A glutamate on one helix of HypA, a hydrogenase maturation factor from Prosthecochloris, sat between the two kinds of surface offered by this site. To one side lay its charged and polar neighbours, and to the other an exposed strand rich in hydrophobic residues. The structures and effects described here came from a predictive model, not from measurement, and real binding may differ.

The target sequence: MHELSIARSIIGAVHEEASRQGATSVLELELVVGPLSGVEIPSLEFGLQVLSRGSVLEHAALHITSPKAEGRCLDCATCFGLEFHYAECPSCGSFRTEVLSGRELKISSIVIE

The starting design, a 71-residue minibinder: QVDVEVYRDDDGNVYAEISVTVREGDITRTTRVVRVRIERDGGRLRLVVVEVIRLPDGRAKINFYYDFAHQ

Co-folded model of the target and the binder:
């Protein structure tokens, strides 16, 4: 399952850094998951809850931020909001567009003790 | 204070870690720049900056920044 594999990778990365710092537990985990990431946030949350059992993350408070998706037209350089990974430029009608933001899938921070 | 460590794993990847530690009153900030990975066929440099902010009460906040040469 896509979200379970992602959750496993997140837990692994957090565990590695927590271990490097000698942490007893992780109190908070902050993620950035954009609307164009291909990740269903509720599914990711469930995967993290399941896979964190028995780990330093088991009781961590999870915070997920979802930045707006934005794109730019390659033909006229207009910047605009995106609802999907492709869009027609509202200025010139071109479909030659690039994604500037909204694909994020990353760990922003943790708080440890 | 600045610390530099260079090491190689069993697969031949070379890593460098540079740590800068600054004390700001009761707060200690350690900024750690990067693992440089060199692969046989022209591997990509991946920089991850980890900022560790240790608080007087024993907690720490760790901020993660991804490299800007990422393609």
């Amino acid at each position: 399952m896509h979200e379970l594999s992602i959750a496993r990778s997140i837990i692994g990365a957090v565990h590695e850094e927590a271990s490097r710092q000698g942490a007893t537990s992780v109190l908070e985990l902050e993620l950035v998951v954009g609307p164009l990431s291909g990740v269903e946030i509720p599914s990711l949350e469930f995967g993290l809850q399941v896979l964190s059992r028995g780990s330093v993350l088991e009781h961590a408070a999870l915070h997920i931020t979802s930045p707006k998706a934005e794109g730019r037209c390659l033909d006229c350089a207009t910047c605009f909001g995106l609802e999907f990974h492709y869009a027609e430029c509202p200025s010139c009608g071109s479909f030659r567009t690039e994604v500037l933001s909204g694909r994020e899938l990353k760990i922003s921070s943790i708080v440890i003790e | 204070q600045v610390d530099v460590e260079v090491y190689r794993d069993d697969d031949g990847n070379v890593y460098a870690e540079i740590s800068v530690t600054v004390r700001e009153g009761d707060i200690t900030r350690t900024t750690r720049v990067v693992r440089v990975r060199i692969e046989r066929d022209g591997g990509r440099l991946r920089l991850v900056v980890v900022e560790v902010i240790r608080l007087p009460d024993g907690r720490a906040k760790i901020n993660f920044y991804y490299d800007f040469a990422h393609q």

That glutamate was the target's Glu17, flanked by Glu16, Arg20 and Gln21. The binder laid its fifth strand alongside the target's, pairing the backbones of its Ala60, Ile62 and Phe64 with target Ile112, Ile110 and Ser108, while its neighbouring strands faced the helix. Every swap was made in the binder, on the running best, and a mutant was dropped unless it improved on that design.

The first mutant combined valine 22 to isoleucine with phenylalanine 64 to methionine. Val22 had no steady contact, while Phe64 lay against target Glu17, Ile107, Ser109 and Ile110. Against the running best, the mutant was predicted to bind more weakly. It found no reliable pose, perhaps because flexible methionine filled the space between helix and strand less well than a flat ring.

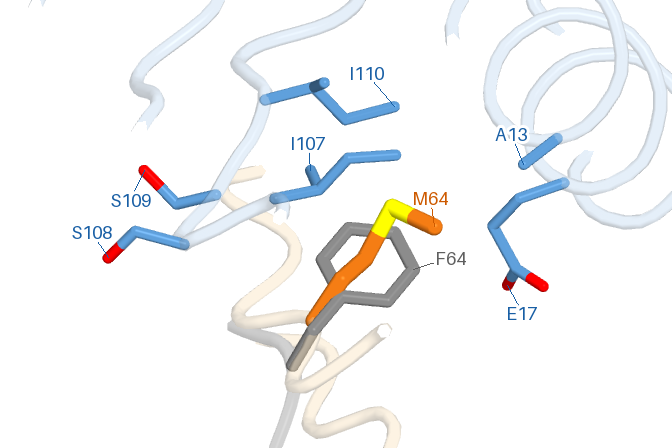
Phenylalanine 64 to methionine near target Glu17, Ile107 and Ile110, with the old side chain gray, the new one orange and target residues blue. Each close-up shows one of several predicted models, with close polar atoms joined by dashes; some don't hold up in repeat predictions, and the text doesn't count them.

Next came glutamate 17 to lysine and lysine 61 to glycine. The binder's own Glu17 formed a salt bridge with target Arg20, and Lys61 grazed target Ser109, Ile110 and Val111. Per the model, the pair probably lowered affinity. The binder could not be placed with confidence. Lysine would face a like charge and glycine tends to loosen a strand, so either could have been responsible.

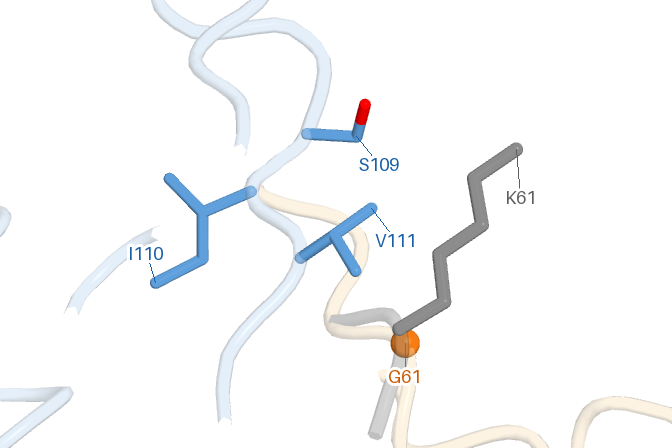
Lysine 61 to glycine, beside target Ser109, Ile110 and Val111.

Isoleucine 62 to valine was paired with asparagine 63 to glutamine. Ile62 nestled against target Glu17, Ile110 and Ile112, whereas Asn63 only brushed target Ser108 and Ser109. With both swaps in place, the binder was expected to hold more loosely. Its position became uncertain, possibly because valine, one carbon shorter, left a gap.

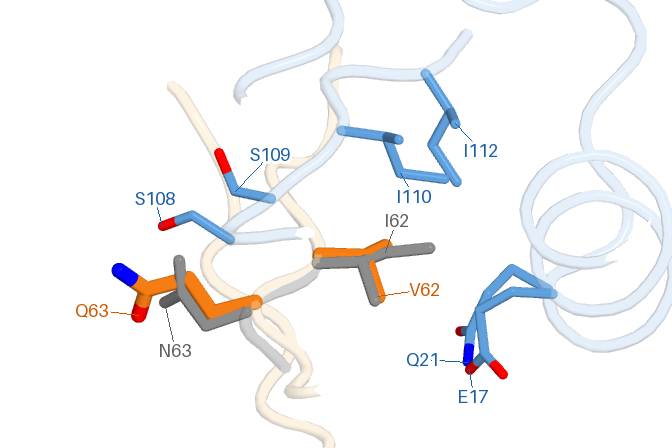
Isoleucine 62 to valine and asparagine 63 to glutamine, near target Glu17, Ser109, Ile110 and Ile112.

Another mutant took phenylalanine 64 to leucine and tyrosine 66 to leucine. Phe64 spanned the target's helix and strand, and Tyr66 rested on target Lys106 while hydrogen-bonding to the backbone of target Ile107. Predicted binding was weaker than for the running best, with no dependable pose. Leucine kept the hydrophobic character but offered neither a ring nor a hydroxyl, which may have mattered.

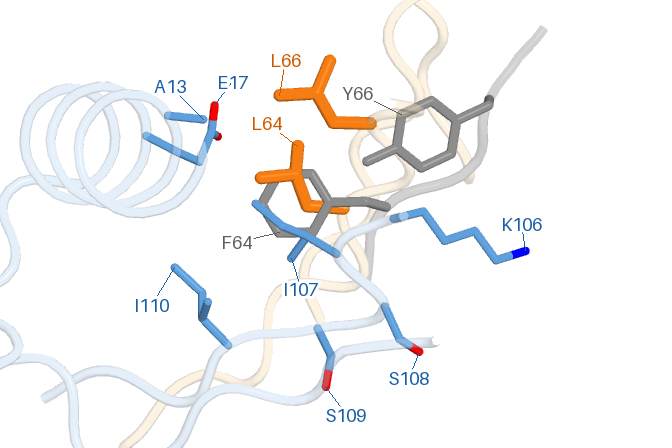
Phenylalanine 64 and tyrosine 66, each to leucine, near target Glu17, Lys106, Ile107 and Ile110.

Alanine 60 to methionine came with isoleucine 62 to threonine. Both old residues belonged to the strand pairing, and both touched target Ile112. The model suggested a drop in affinity and settled on no clear arrangement. Methionine may have crowded the pairing, or threonine may have been too small and polar for the target's isoleucines.

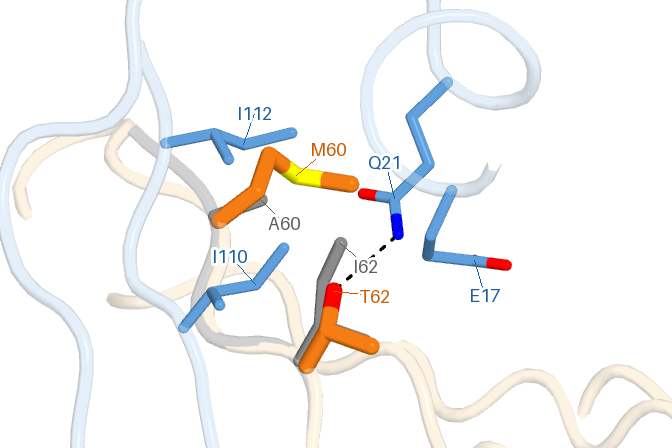
Alanine 60 to methionine and isoleucine 62 to threonine, near target Glu17, Ile110 and Ile112.

Arginine 59 to phenylalanine and alanine 60 to leucine altered side chains that leaned on target Leu27 and Ile112, respectively. So changed, the binder was computed to bind more loosely. No convincing complex emerged. Extra hydrophobic bulk might seem to suit such partners, but there may have been little room where the backbones met.

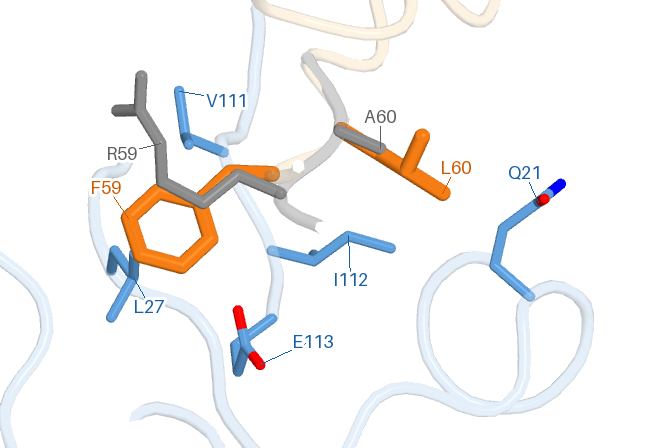
Arginine 59 to phenylalanine and alanine 60 to leucine, near target Leu27, Val111 and Ile112.

Arginine 54 to histidine was then joined to isoleucine 62 to asparagine. Arg54 hydrogen-bonded to target Gln21, and Ile62 covered target Ile110 and Ile112. Beside the running best, this was the weaker binder in the prediction, and its docking was unresolved. Histidine may have lacked the reach, and asparagine put a polar amide against hydrocarbon.

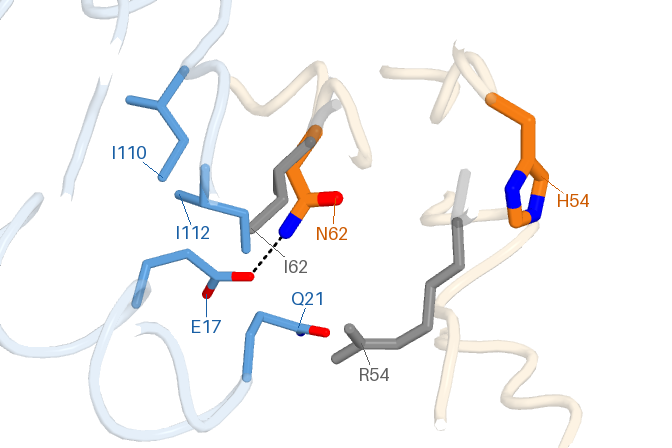
Arginine 54 to histidine and isoleucine 62 to asparagine, near target Glu17, Gln21, Ile110 and Ile112.

Glutamate 17 to aspartate and valine 52 to leucine involved the binder's salt bridge to target Arg20 and its packing against target Gln21. According to the model, affinity was about unchanged, so the running best stayed. Asp17 kept the bridge and Leu52 the packing, although binder Arg54 lost its hydrogen bond to target Gln21. Preserving charge and hydrophobicity was apparently enough here.

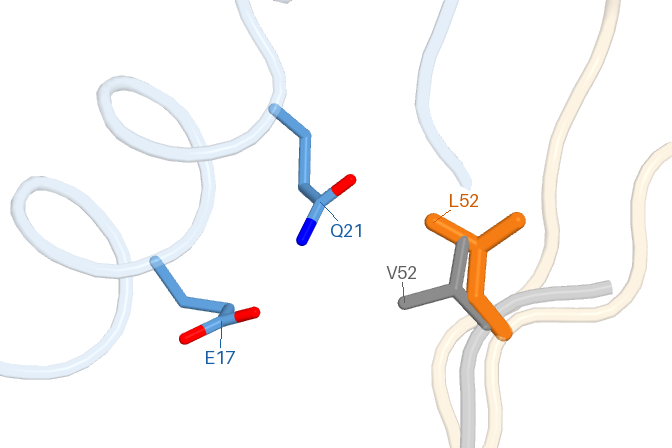
Valine 52 to leucine, beside target Glu17 and Gln21.

Arginine 59 to valine and alanine 60 to phenylalanine returned to the contacts with target Leu27 and Ile112. Carrying these, the binder had a looser predicted grip and no well-defined pose. A ring in place of a methyl group could have pushed the strands apart, though losing arginine's long side chain may also have counted.

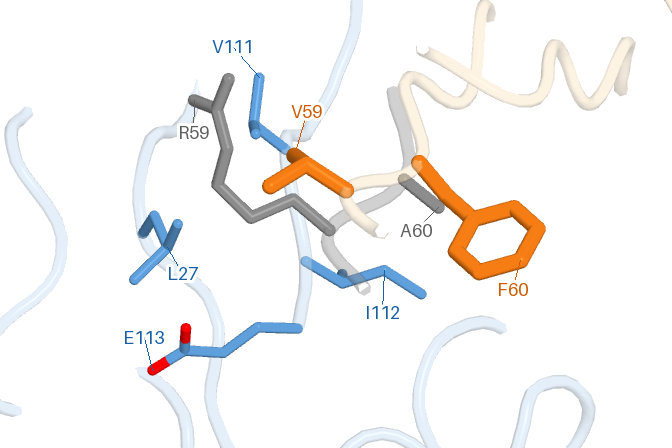
Arginine 59 to valine and alanine 60 to phenylalanine, near target Leu27, Val111 and Ile112.

Isoleucine 62 to glutamine and tyrosine 66 to arginine replaced the residues lying on target Ile110 and Lys106. The mutant fell below the running best in predicted binding, and the model could not dock it reliably. Glutamine plausibly suited the hydrophobic patch poorly, while arginine would have brought positive charge near the target's lysine.

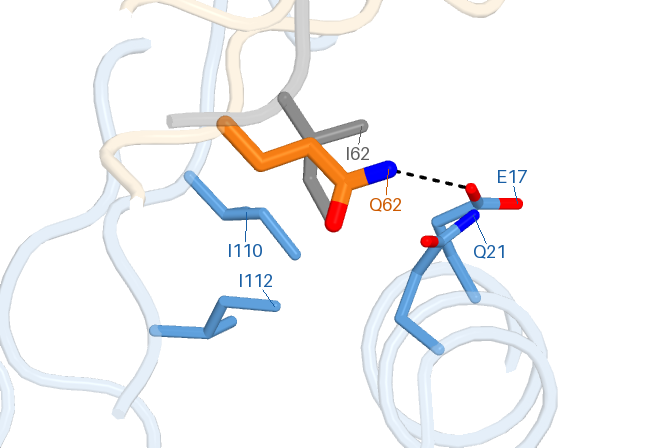
Isoleucine 62 to glutamine, near target Glu17, Gln21, Ile110 and Ile112.

Phenylalanine 64 to methionine reappeared alongside tyrosine 66 to phenylalanine. Both old residues touched target Ile107, the first by packing and the second through a hydrogen bond. By the model's estimate, affinity probably fell. The pose was again doubtful. Methionine had now featured in two weaker mutants, casting suspicion on it, although the missing hydroxyl could have contributed.

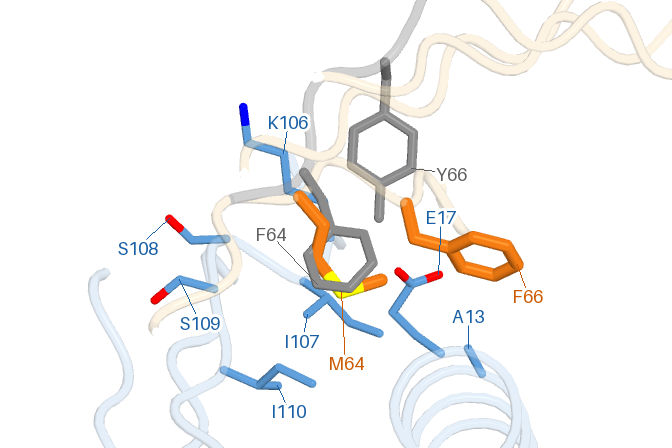
Phenylalanine 64 to methionine and tyrosine 66 to phenylalanine, near target Glu17, Lys106, Ile107 and Ile110.

Arginine 59 to alanine and alanine 60 to isoleucine changed the side chains facing target Leu27 and Ile112. Once they were in, the binder was expected to bind more loosely, and its placement was unclear. Every larger residue at position 60 had fared this way, consistent with a tight space, but none had been tested alone.

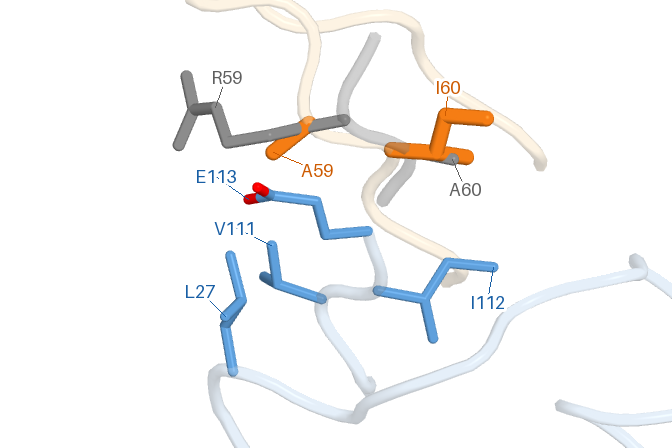
Arginine 59 to alanine and alanine 60 to isoleucine, near target Leu27, Val111 and Ile112.

Arginine 59 to asparagine accompanied phenylalanine 64 to leucine, at the contacts with target Leu27 and with target Glu17 and Ile110. Compared with the running best, binding was modelled as weaker. No trustworthy pose resulted. Asparagine may have been too short to cover the target's leucine, and Leu64 too small to stand in for the ring.

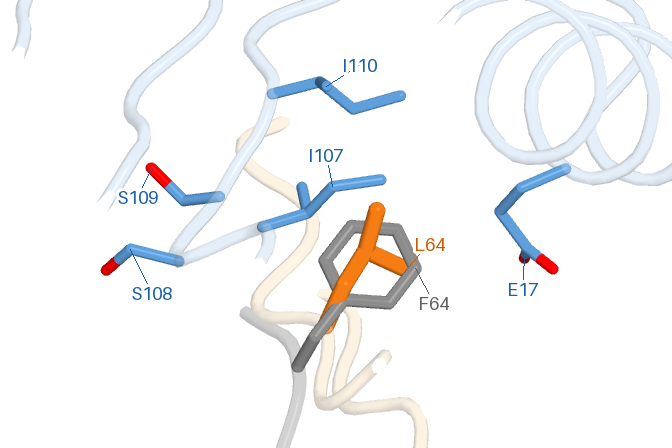
Phenylalanine 64 to leucine, near target Glu17, Ile107 and Ile110.

The next mutant carried arginine 32 to tyrosine and phenylalanine 64 to tyrosine. Arg32 formed a salt bridge with target Glu17 and lay against target Arg20, while Phe64 also touched that glutamate. The swaps probably reduced affinity, in the model's view, and the complex was poorly defined. One removed a charge pair, and the other added a hydroxyl where there may have been no room.

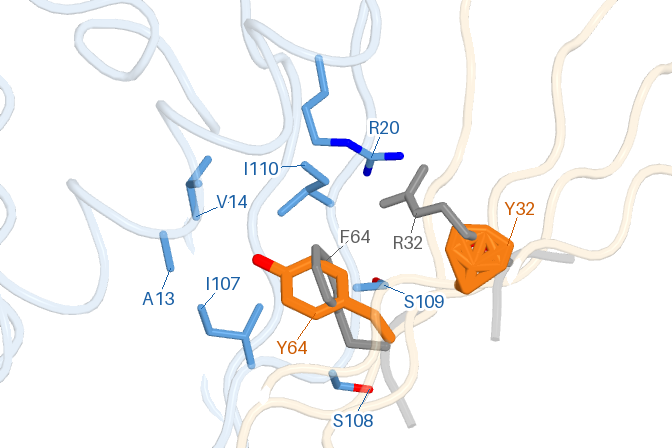
Arginine 32 and phenylalanine 64, each to tyrosine, near target Ala13, Val14, Arg20 and Ile110.

Alanine 16 to isoleucine and phenylalanine 68 to leucine changed two residues with no steady target contact, one in a strand and one in a loop. With these swaps, the binder was predicted to bind far more tightly, and it became the running best. Ile16 still made no lasting contact, but Leu68 settled against target Ile10, Leu105, Lys106 and Ile107 and formed a backbone hydrogen bond with target Leu105.

Elsewhere, binder Arg35 took over from Arg32 as the partner of target Glu17 and packed against target Arg20. Binder Arg59 reached target Val111, and the binder's Glu17 lost its bridge to target Arg20. Leucine probably fitted a hydrophobic patch that the ring had not, extending the backbone pairing, though Ile16 could have helped from within the fold.

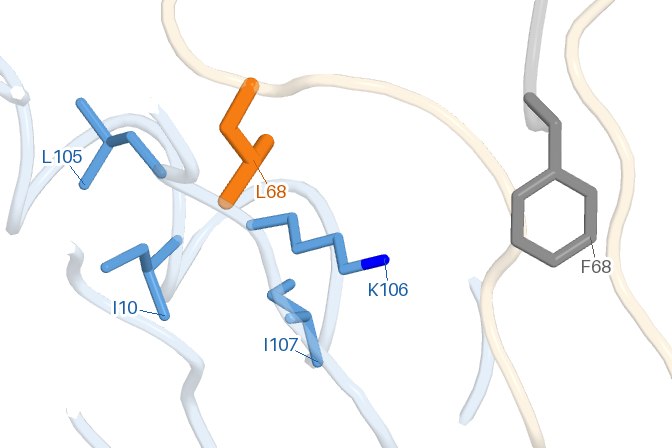
Phenylalanine 68 to leucine, with the old binder laid onto the new pose, near target Ile10, Leu105, Lys106 and Ile107.

On that background came arginine 35 to methionine and lysine 61 to glutamine. Arg35 bridged to target Glu17, and Lys61 skimmed target Ser109, Ile110 and Val111. Against the new running best, the mutant was predicted to bind more weakly. Gln61 kept the light contacts, but Met35 made no steady ones. Binder Arg37 picked up the bridge, and binder Glu39 came close to target Glu16. The substitute bridge apparently did not fully compensate, perhaps because of those adjacent negative charges.

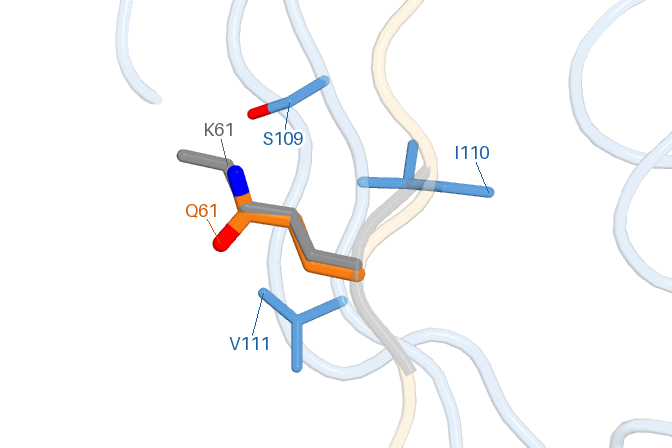
Lysine 61 to glutamine, beside target Ser109, Ile110 and Val111.

Arginine 35 to glutamine and leucine 68 to lysine involved the bridge to target Glu17 and the packing around target Ile10 and Leu105. Per the model, they probably lowered affinity. Neither new residue held on to the target. The starting salt bridges of binder Glu17 and Arg32 returned, while binder Val50, Arg59 and Phe64 lost their packing on target Glu17, Val111 and Ile110, respectively. Charged lysine probably could not use the hydrophobic patch, though the lost arginine may share the blame.

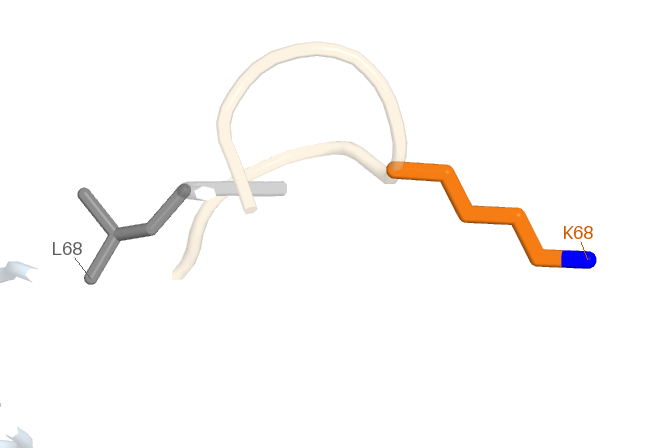
Leucine 68 to lysine, with the old binder laid onto the new pose and no target residue near enough to draw.

Tyrosine 7 to glutamate was combined with valine 50 to glutamine. Tyr7 just grazed target Arg20, and Val50 pressed against target Glu17. Once altered, the binder was computed to bind far more loosely. Glu7 made no steady contact. Gln50 hydrogen-bonded to target Glu17, but binder Arg35 lost its bridge to that residue and binder Val52 left target Gln21. Extra packing by binder Lys61 and Ile62 did not make up for it. Glutamine may have competed with the arginine, or losing the tyrosine may have unsettled the binder's sheet.

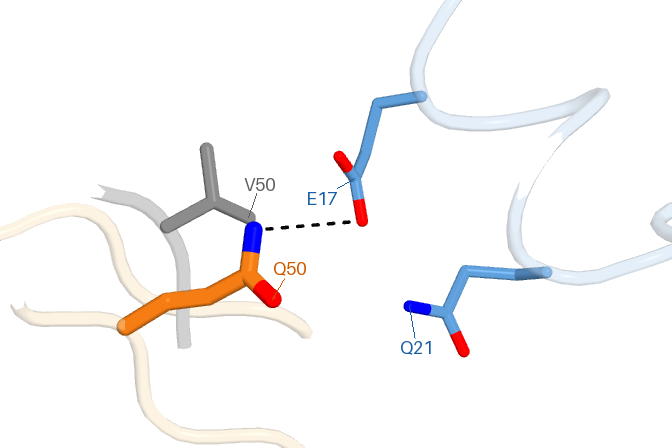
Valine 50 to glutamine, beside target Glu17 and Gln21.

Aspartate 3 to glutamate came with alanine 69 to proline. Asp3 had no steady contact, and Ala69 lightly touched target Leu105. Relative to the running best, the mutant was predicted to bind more tightly, and it took over. Glu3 stayed out of the interface and Pro69 only brushed the same leucine, so contacts did not explain the gain. Proline may have stiffened the loop beside binder Leu68, but the swaps were not separated.

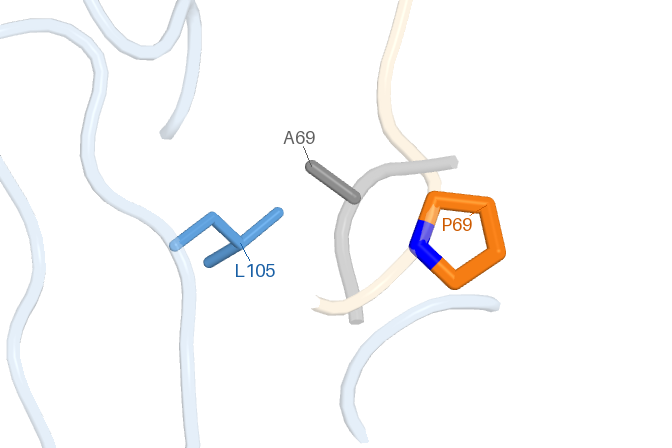
Alanine 69 to proline, beside target Leu105.

That mutant was the best overall, with a confidently modelled interface and much stronger predicted binding than the start. It carried aspartate 3 to glutamate, alanine 16 to isoleucine, phenylalanine 68 to leucine and alanine 69 to proline.

The final sequence: QVEVEVYRDDDGNVYIEISVTVREGDITRTTRVVRVRIERDGGRLRLVVVEVIRLPDGRAKINFYYDLPHQ

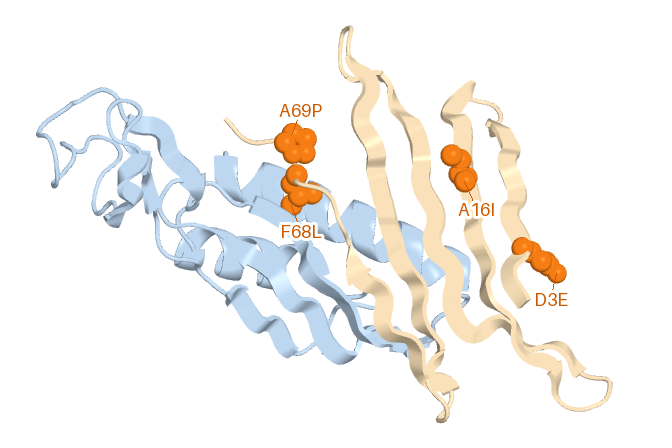
The whole final complex, with the target pale blue, the binder pale orange and side chains that differ from the start as orange spheres.

Since all swaps came in pairs, preferences at single positions remained inferences. The predictions favored a binder that paired its backbone with the target from Ile112 to Leu105, presenting a small Ala60, a hydrophobic Ile62, an aromatic Phe64 and an aliphatic Leu68. Binder Arg59 covered target Leu27 and Val111 at one end, and at the other, beyond Pro69, binder His70 hydrogen-bonded to the backbone of target Arg103.

Against the helix, the model favored long, positive side chains, with binder Arg35 and Arg37 bridging to target Glu17 and Glu16 despite the nearby target Arg20. Small hydrophobic residues at binder positions 50 and 52 packed beside them, and binder Arg54 reached target Gln21. The predictions argued against bulk at binder position 60, smaller or polar residues at 62, replacing the phenylalanine at 64, charge at 68, a neutral residue at 35, and a polar one at 50 that could compete for the target's Glu17.